Mutating a Minibinder Against a DUF1811 Family Protein

A tryptophan on one helix marked the binding site of the target, a DUF1811 family protein from Paenibacillus. From there the site spread over helices, strands and charged loops, all facing a helical minibinder of 94 residues. Every structure described here was modelled, and every judgment about binding came from a calculation on the interface, not from a measurement.

Target sequence: MNTRYSELSQEQLREEIERLEKELAKAESAWQENVIRQKAYMAKSYLMKGLQLPQGTYRVGHEPRTFQLERMNGIMAWGRWDDGEEGAVPIAALLLP

Starting binder, the first baseline: LKALEEYLKDEKNLSKFQKIIRKFKKALIKKERETDDEDIQDEIGNAVNSIRLFFEEVKKIDDIESKAKLAVDFIKDTVFDNPELSRLFLSFFV

Co-folded model of the target and the binder:
Amino acid sequence: MNTRYSELSQEQLREEIERLEKELAKAESAWQENVIRQKAYMAKSYLMKGLQLPQGTYRVGHEPRTFQLERMNGIMAWGRWDDGEEGAVPIAALLLP
Amino acid sequence: LKALEEYLKDEKNLSKFQKIIRKFKKALIKKERETDDEDIQDEIGNAVNSIRLFFEEVKKIDDIESKAKLAVDFIKDTVFDNPELSRLFLSFFV
């Protein structure tokens, strides 16, 4: 069953995040960790919906990378990674100064 | 997906796959600008991020068998398990 996170209540989102964090502890590969962690960030970002961040450079959780935030759309921060590549990051993954 | 994994156990075929994924990323970014459905825009952004993570992980791997498995896991998790992205992926190639 694929219910969109945007359709979940705050309580349902919190339950999903707890489930995902337990699954992350059991992950068997770096790729599985990436998948589970990104799902958790997406769910957390929907809990934070409405947050507006200024343009600027942000550190990203669990990564040694920085992200130049250029615009926000929905729960995604769009911009450029430190290698110049265009990309997007769920807002919950950004480490606030 | 087993047939795709065997196909990708070839450096030339894997390289072609990676080129297709880079083109798909560009198409996703264009589609995000064209749609006004915020849920679809969020899904596209997540897919673009997953593409980045795939490329970061694949270059840490030395053997073609492990790269092929990663590529299959990536496309399954990012595209085929997501109905909206599956539709976009198919429309990109039609």
């Amino acid at each position: 069953m694929n219910t969109r996170y945007s359709e979940l209540s705050q309580e349902q989102l919190r339950e999903e995040i707890e489930r995902l964090e337990k699954e992350l502890a059991k992950a068997e590969s770096a790729w599985q960790e990436n998948v589970i962690r990104q799902k958790a960030y997406m769910a957390k970002s929907y809990l934070m919906k409405g947050l507006q961040l200024p343009q600027g450079t942000y550190r990203v959780g669990h990564e040694p990378r920085t992200f130049q935030l250029e615009r926000m759309n929905g729960i995604m921060a769009w911009g450029r990674w430190d290698d110049g590549e265009e990309g997007a990051v769920p807002i919950a993954a950004l480490l606030l100064p | 997906l087993k047939a795709l994994e065997e196909y990708l156990k070839d450096e030339k075929n894997l390289s072609k796959f990676q080129k297709i994924i880079r083109k798909f990323k560009k198409a996703l970014i264009k589609k995000e600008r064209e749609t006004d459905d915020e849920d679809i825009q969020d899904e596209i952004g997540n897919a673009v991020n997953s593409i980045r993570l795939f490329f970061e992980e694949v270059k840490k791997i030395d053997d073609i068998e492990s790269k092929a498995k990663l590529a299959v896991d990536f496309i399954k998790d990012t595209v085929f398990d997501n109905p909206e992205l599956s539709r976009l992926f198919l429309s990109f190639f039609v």

The first mutant carried E57L, at a binder glutamate that only grazed target A30, W31 and N34. The prediction hardly moved, and the mutation was dropped. Leucine settled against A30 and W31, but binder F54 lost its contact with that tryptophan, perhaps cancelling any gain.

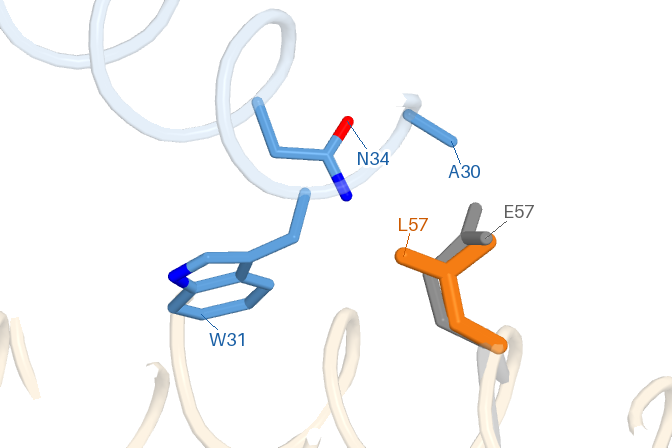
E57L beside target A30, W31 and N34, with the old side chain gray, the new one orange and target residues blue. These views use one predicted model apiece and draw its polar contacts as dashes; a bond that most other predictions lack is treated as absent in the text.

S50M replaced a serine in the binder's third helix that scarcely reached target W31. The calculation favored this mutant, which became the baseline. Methionine lay against target W31, V35 and Q38, where its long, flexible side chain probably buried surface that serine had left uncovered.

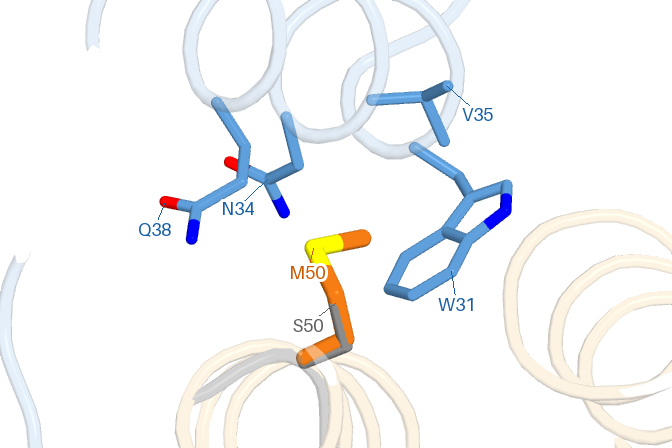
S50M with target W31, N34, V35 and Q38.

D42F, M50G and D73N came together. Binder D42 had hydrogen-bonded to target Y46 and the I75 backbone, M50 had covered the W31 patch, and D73 had skimmed W31. The mutant came out behind in the prediction. Phenylalanine spread across target Y46 and N73 through M76 without those hydrogen bonds, while glycine largely vacated the patch. Either loss could have contributed.

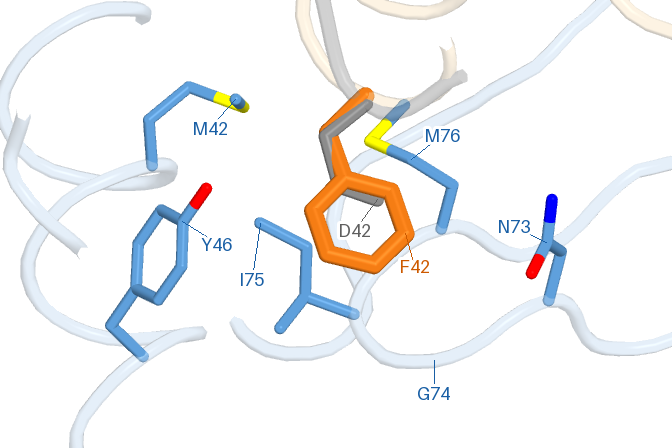
D42F with target M42, Y46 and N73 through M76.

The next mutant combined E38Q, G45L and M50I. Binder E38 had formed a salt bridge with target K49, G45 had lain near M76, W78 and A88, and M50 had rested on W31, V35 and Q38. Predicted affinity decreased. Glutamine exchanged the bridge for a hydrogen bond to target N73, and isoleucine missed V35. Leucine pressed against the target's strands, possibly crowding its neighbors, since binder D42 lost its bond to I75.

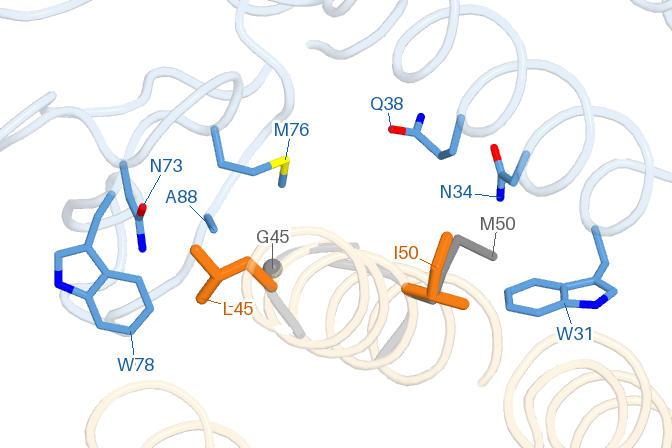
G45L and M50I with target W31, N34, Q38, N73, M76, W78 and A88.

D42K alone replaced the aspartate bonded to target Y46 and I75. It was predicted to diminish binding. Lysine touched both residues but hydrogen-bonded to neither, suggesting that this spot suited a short hydrogen-bond acceptor better than a long, positively charged donor.

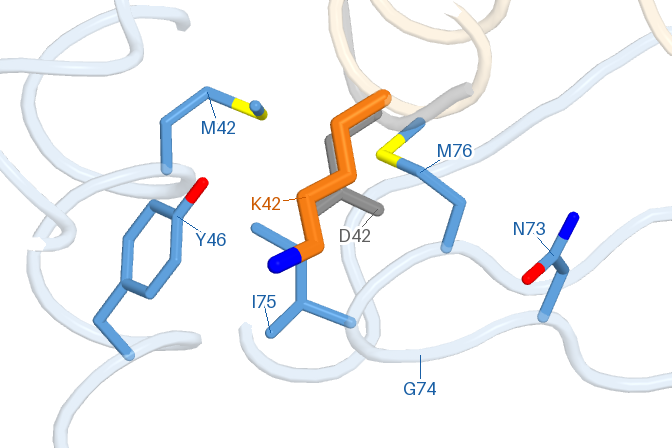
D42K with target M42, Y46 and N73 through M76.

V48H, M50H and D73M altered a valine lying on target W78 and G87, the methionine on W31 and the aspartate at its edge. The calculation disfavored the combination. Binder H48 made only glancing contacts, and H50 kept target V35 and Q38 but lost W31. Binder M73 reached the tryptophan, apparently without making up for the lost packing.

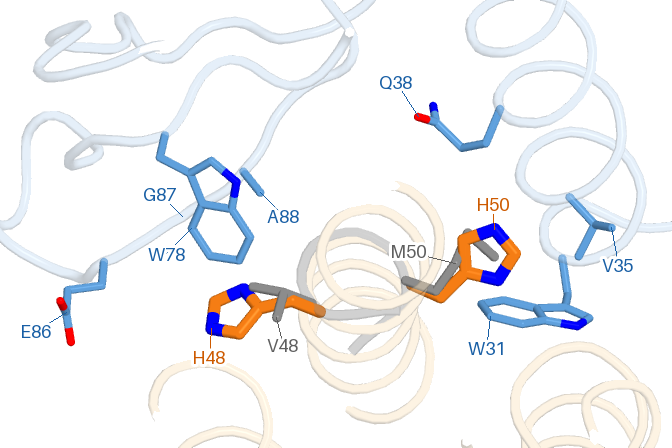
M50H and V48H with target W31, V35, Q38, W78 and E86 through A88.

E43D, V48A and F54E changed a salt-bridge partner of target R4, the valine on W78 and G87, and a phenylalanine on W31. The mutant ranked level with the baseline, which was retained. Aspartate preserved the bridge and glutamate still met W31. Alanine lost steady contact, but binder I44 now rested on W78 and may have compensated.

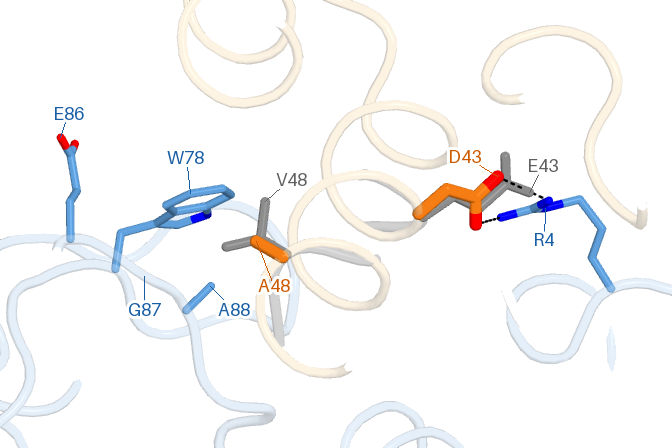
V48A and E43D with target R4, W78 and E86 through A88.

M50G by itself removed the side chain covering target W31, V35 and Q38. Predicted affinity fell. Glycine retained only a faint contact with W31, supporting the inference that the benefit of methionine lay in filling this patch.

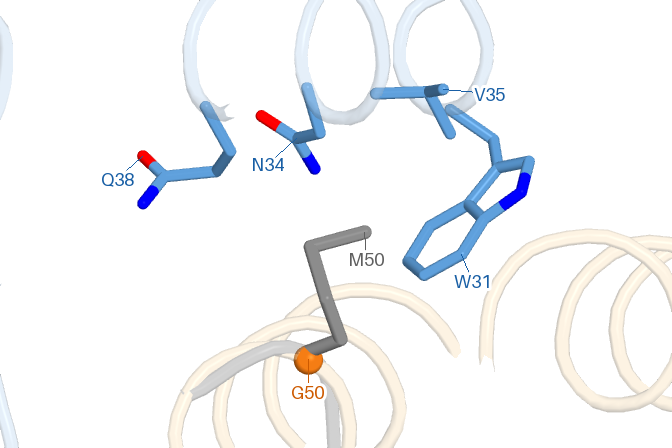
M50G with target W31, N34, V35 and Q38.

Q41S, N49R and E84M followed. Binder Q41 had hydrogen-bonded to target N73, and N49 to target Q38, whereas E84 had no lasting partner. This mutant came out ahead in the prediction, and all three mutations joined S50M in the baseline. Serine kept the N73 bond, and M84 stayed clear of the target. Arginine stretched along target Q38 and W81 and paired with E63, while binder R52 gained salt bridges to target D83 and E85. Better pairing with these acidic loops was a plausible cause, although N49R was never tested alone.

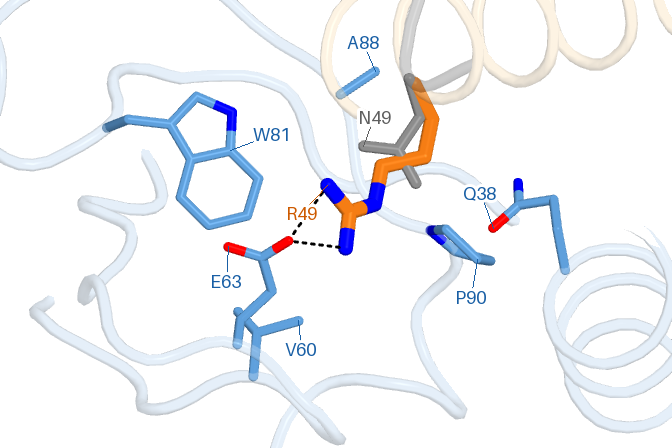
N49R with target Q38, V60, E63, W81, A88 and P90.

E38K, E56D and L70V changed the partner of target K49, an acid close to target E63 and a leucine on W31. The calculation showed no real preference, so the baseline stood. Lysine hydrogen-bonded to target N73 in place of binder S41. The two shortened side chains kept their old neighbors, which may explain part of the indifference.

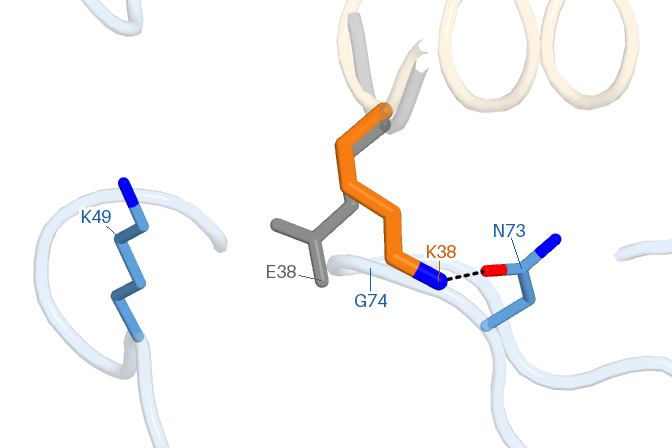
E38K with target K49, N73 and G74.

In the mutant D39Y, M50D and F74Y, the original aspartate had bonded to target R4 and S6, and the other two residues had leaned on W31. It ranked lower. Binder Y39 still touched R4 but lost the polar bonds, and Y74 stayed on W31. Binder D50 hardly reached the patch, probably being too short and too costly to strip of water. The separate effects could not be untangled.

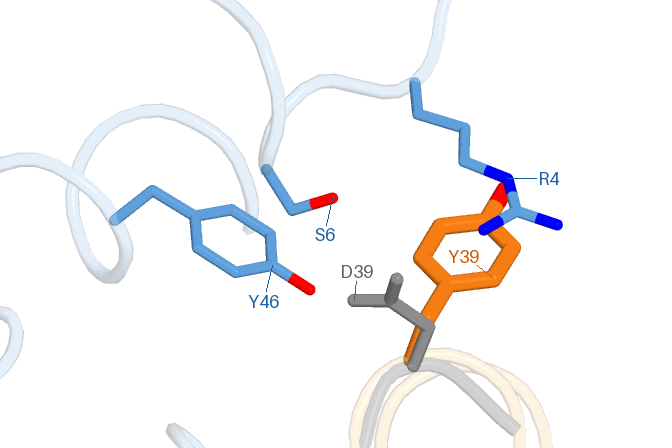
D39Y with target R4, S6 and Y46.

I40R replaced an isoleucine with no persistent target contact. Predicted binding was essentially unchanged, and the mutation was not kept. Arginine lay near the like-charged target R4, a repulsion that water may have screened.

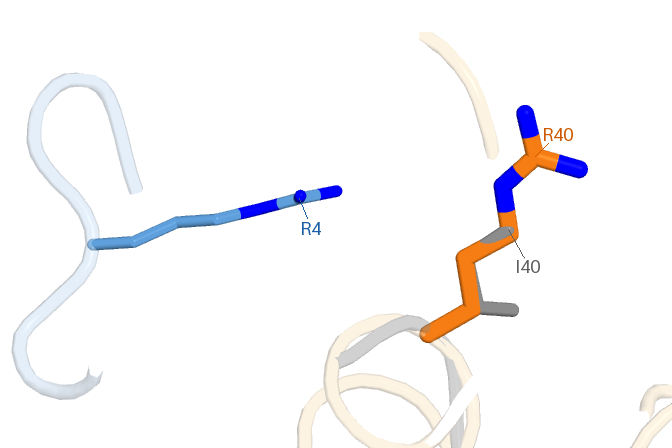
I40R with target R4.

E38F removed the glutamate that bridged to target K49 and touched G74. The result was a near tie in the prediction, leaving the baseline in place. The ring lay against target N73 and G74, so either the bridge contributed little or packing substituted for it.

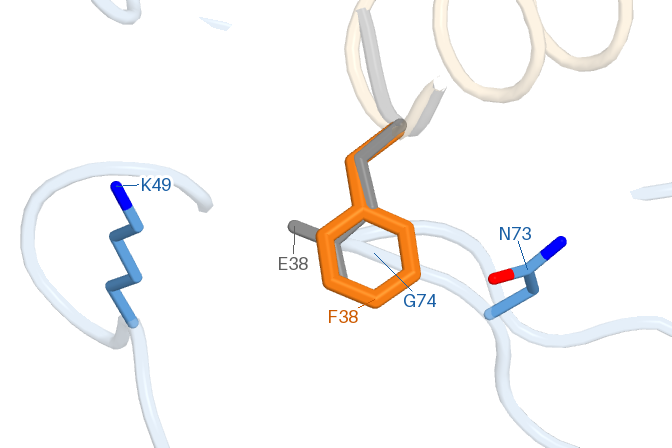
E38F with target K49, N73 and G74.

E32K, V48W and L53Q were made together. Binder E32 had engaged target R71, N73 and W78, V48 had sat on W78 and G87, and L53 had touched N34. The calculation disfavored this mutant. Lysine lost the N73 hydrogen bond and set a positive charge beside R71 where a salt bridge had been, a likely penalty. Glutamine kept N34, but the bulky tryptophan spread onto target E86 as binder I29 lost it, so crowding may also have mattered.

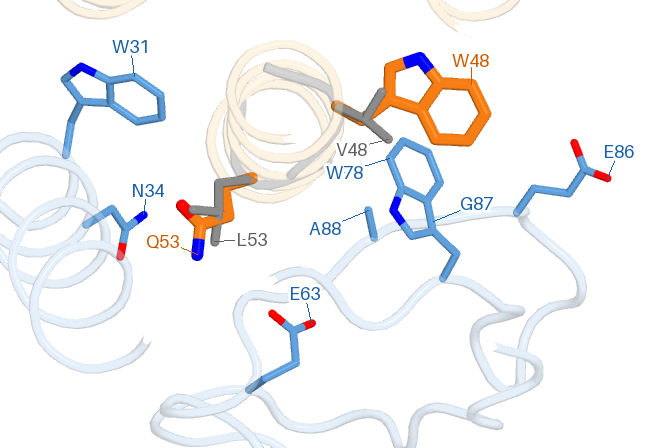
V48W and L53Q with target W31, N34, E63, W78 and E86 through A88.

D42F, G45L and D73L replaced the aspartate bonded to target Y46 and I75, the glycine facing the strands, and the aspartate skimming W31. Predicted affinity decreased sharply. All three new side chains packed against the target, yet the hydrogen bonds of position 42 vanished, and binder E32, E38 and S41 lost contacts nearby. Added bulk probably disturbed a close polar fit.

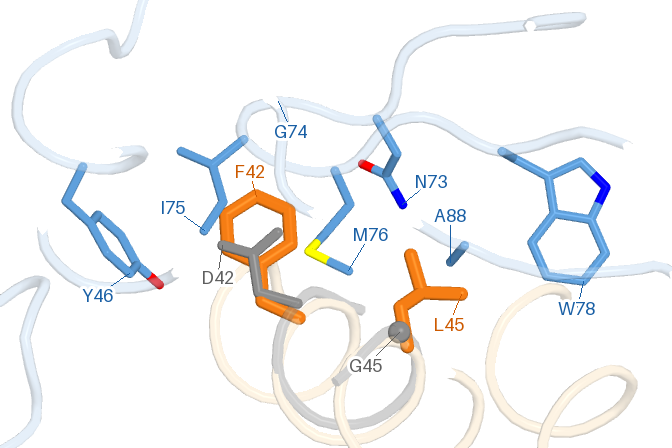
D42F and G45L with target Y46, N73 through M76, W78 and A88.

L53F enlarged a leucine resting on target N34. It ranked alongside the baseline and was set aside. Phenylalanine met the same asparagine, apparently finding little more to bury.

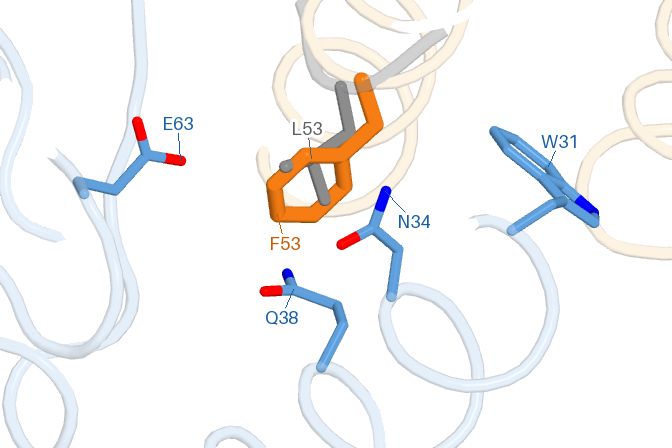
L53F with target W31, N34, Q38 and E63.

K25R, E43D and I44L were conservative mutations. Binder K25 had bonded to target E85 and the E86 backbone, E43 had paired with R4, and I44 had brushed W78. Predicted affinity held roughly steady, and the baseline remained. Arginine touched E85 without a salt bridge, but the other contacts survived, consistent with the similar chemistry.

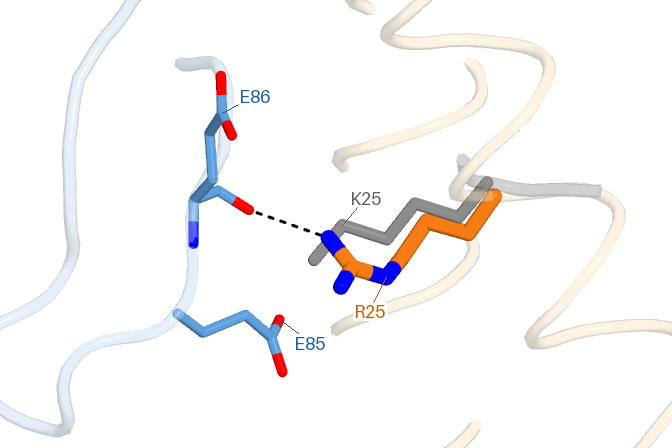
K25R with target E85 and E86.

The best design overall carried Q41S, N49R, S50M and E84M. It ranked higher than the starting binder, and its interface was predicted with confidence.

Final sequence: LKALEEYLKDEKNLSKFQKIIRKFKKALIKKERETDDEDISDEIGNAVRMIRLFFEEVKKIDDIESKAKLAVDFIKDTVFDNPMLSRLFLSFFV

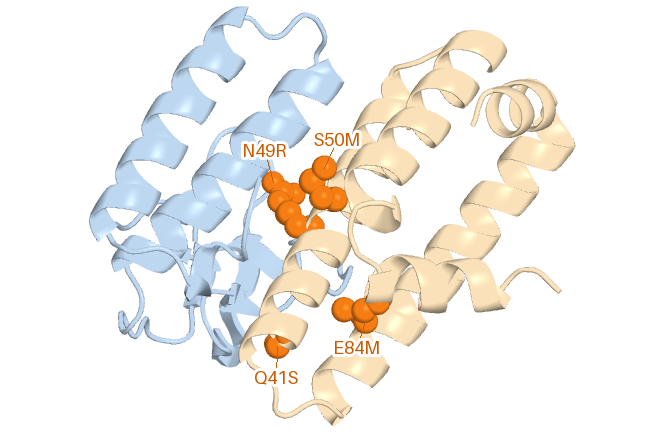
The final complex, with the target pale blue, the binder pale orange and the mutated side chains as orange spheres.

Against this target, the predictions favored a long, flexible, nonpolar side chain at binder position 50, covering target W31, V35 and Q38. Methionine served, whereas glycine fell behind, as did combinations containing isoleucine, histidine or aspartate. They also favored aspartate at position 42, accepting hydrogen bonds from target Y46 and the I75 backbone. With less certainty, because the mutations came in groups, they favored arginine at 49 near the acidic loops, acids at 32 and 39 opposite target R71 and R4, and glycine at 45.

Binder positions 38, 40, 53 and 57 tolerated single substitutions without predicted gain. The changes to avoid, by these calculations, were stripping position 50 of its packing, reversing the charge at 42 or probably 32, and above all trading the polar fit around 42 and 45 for hydrophobic bulk.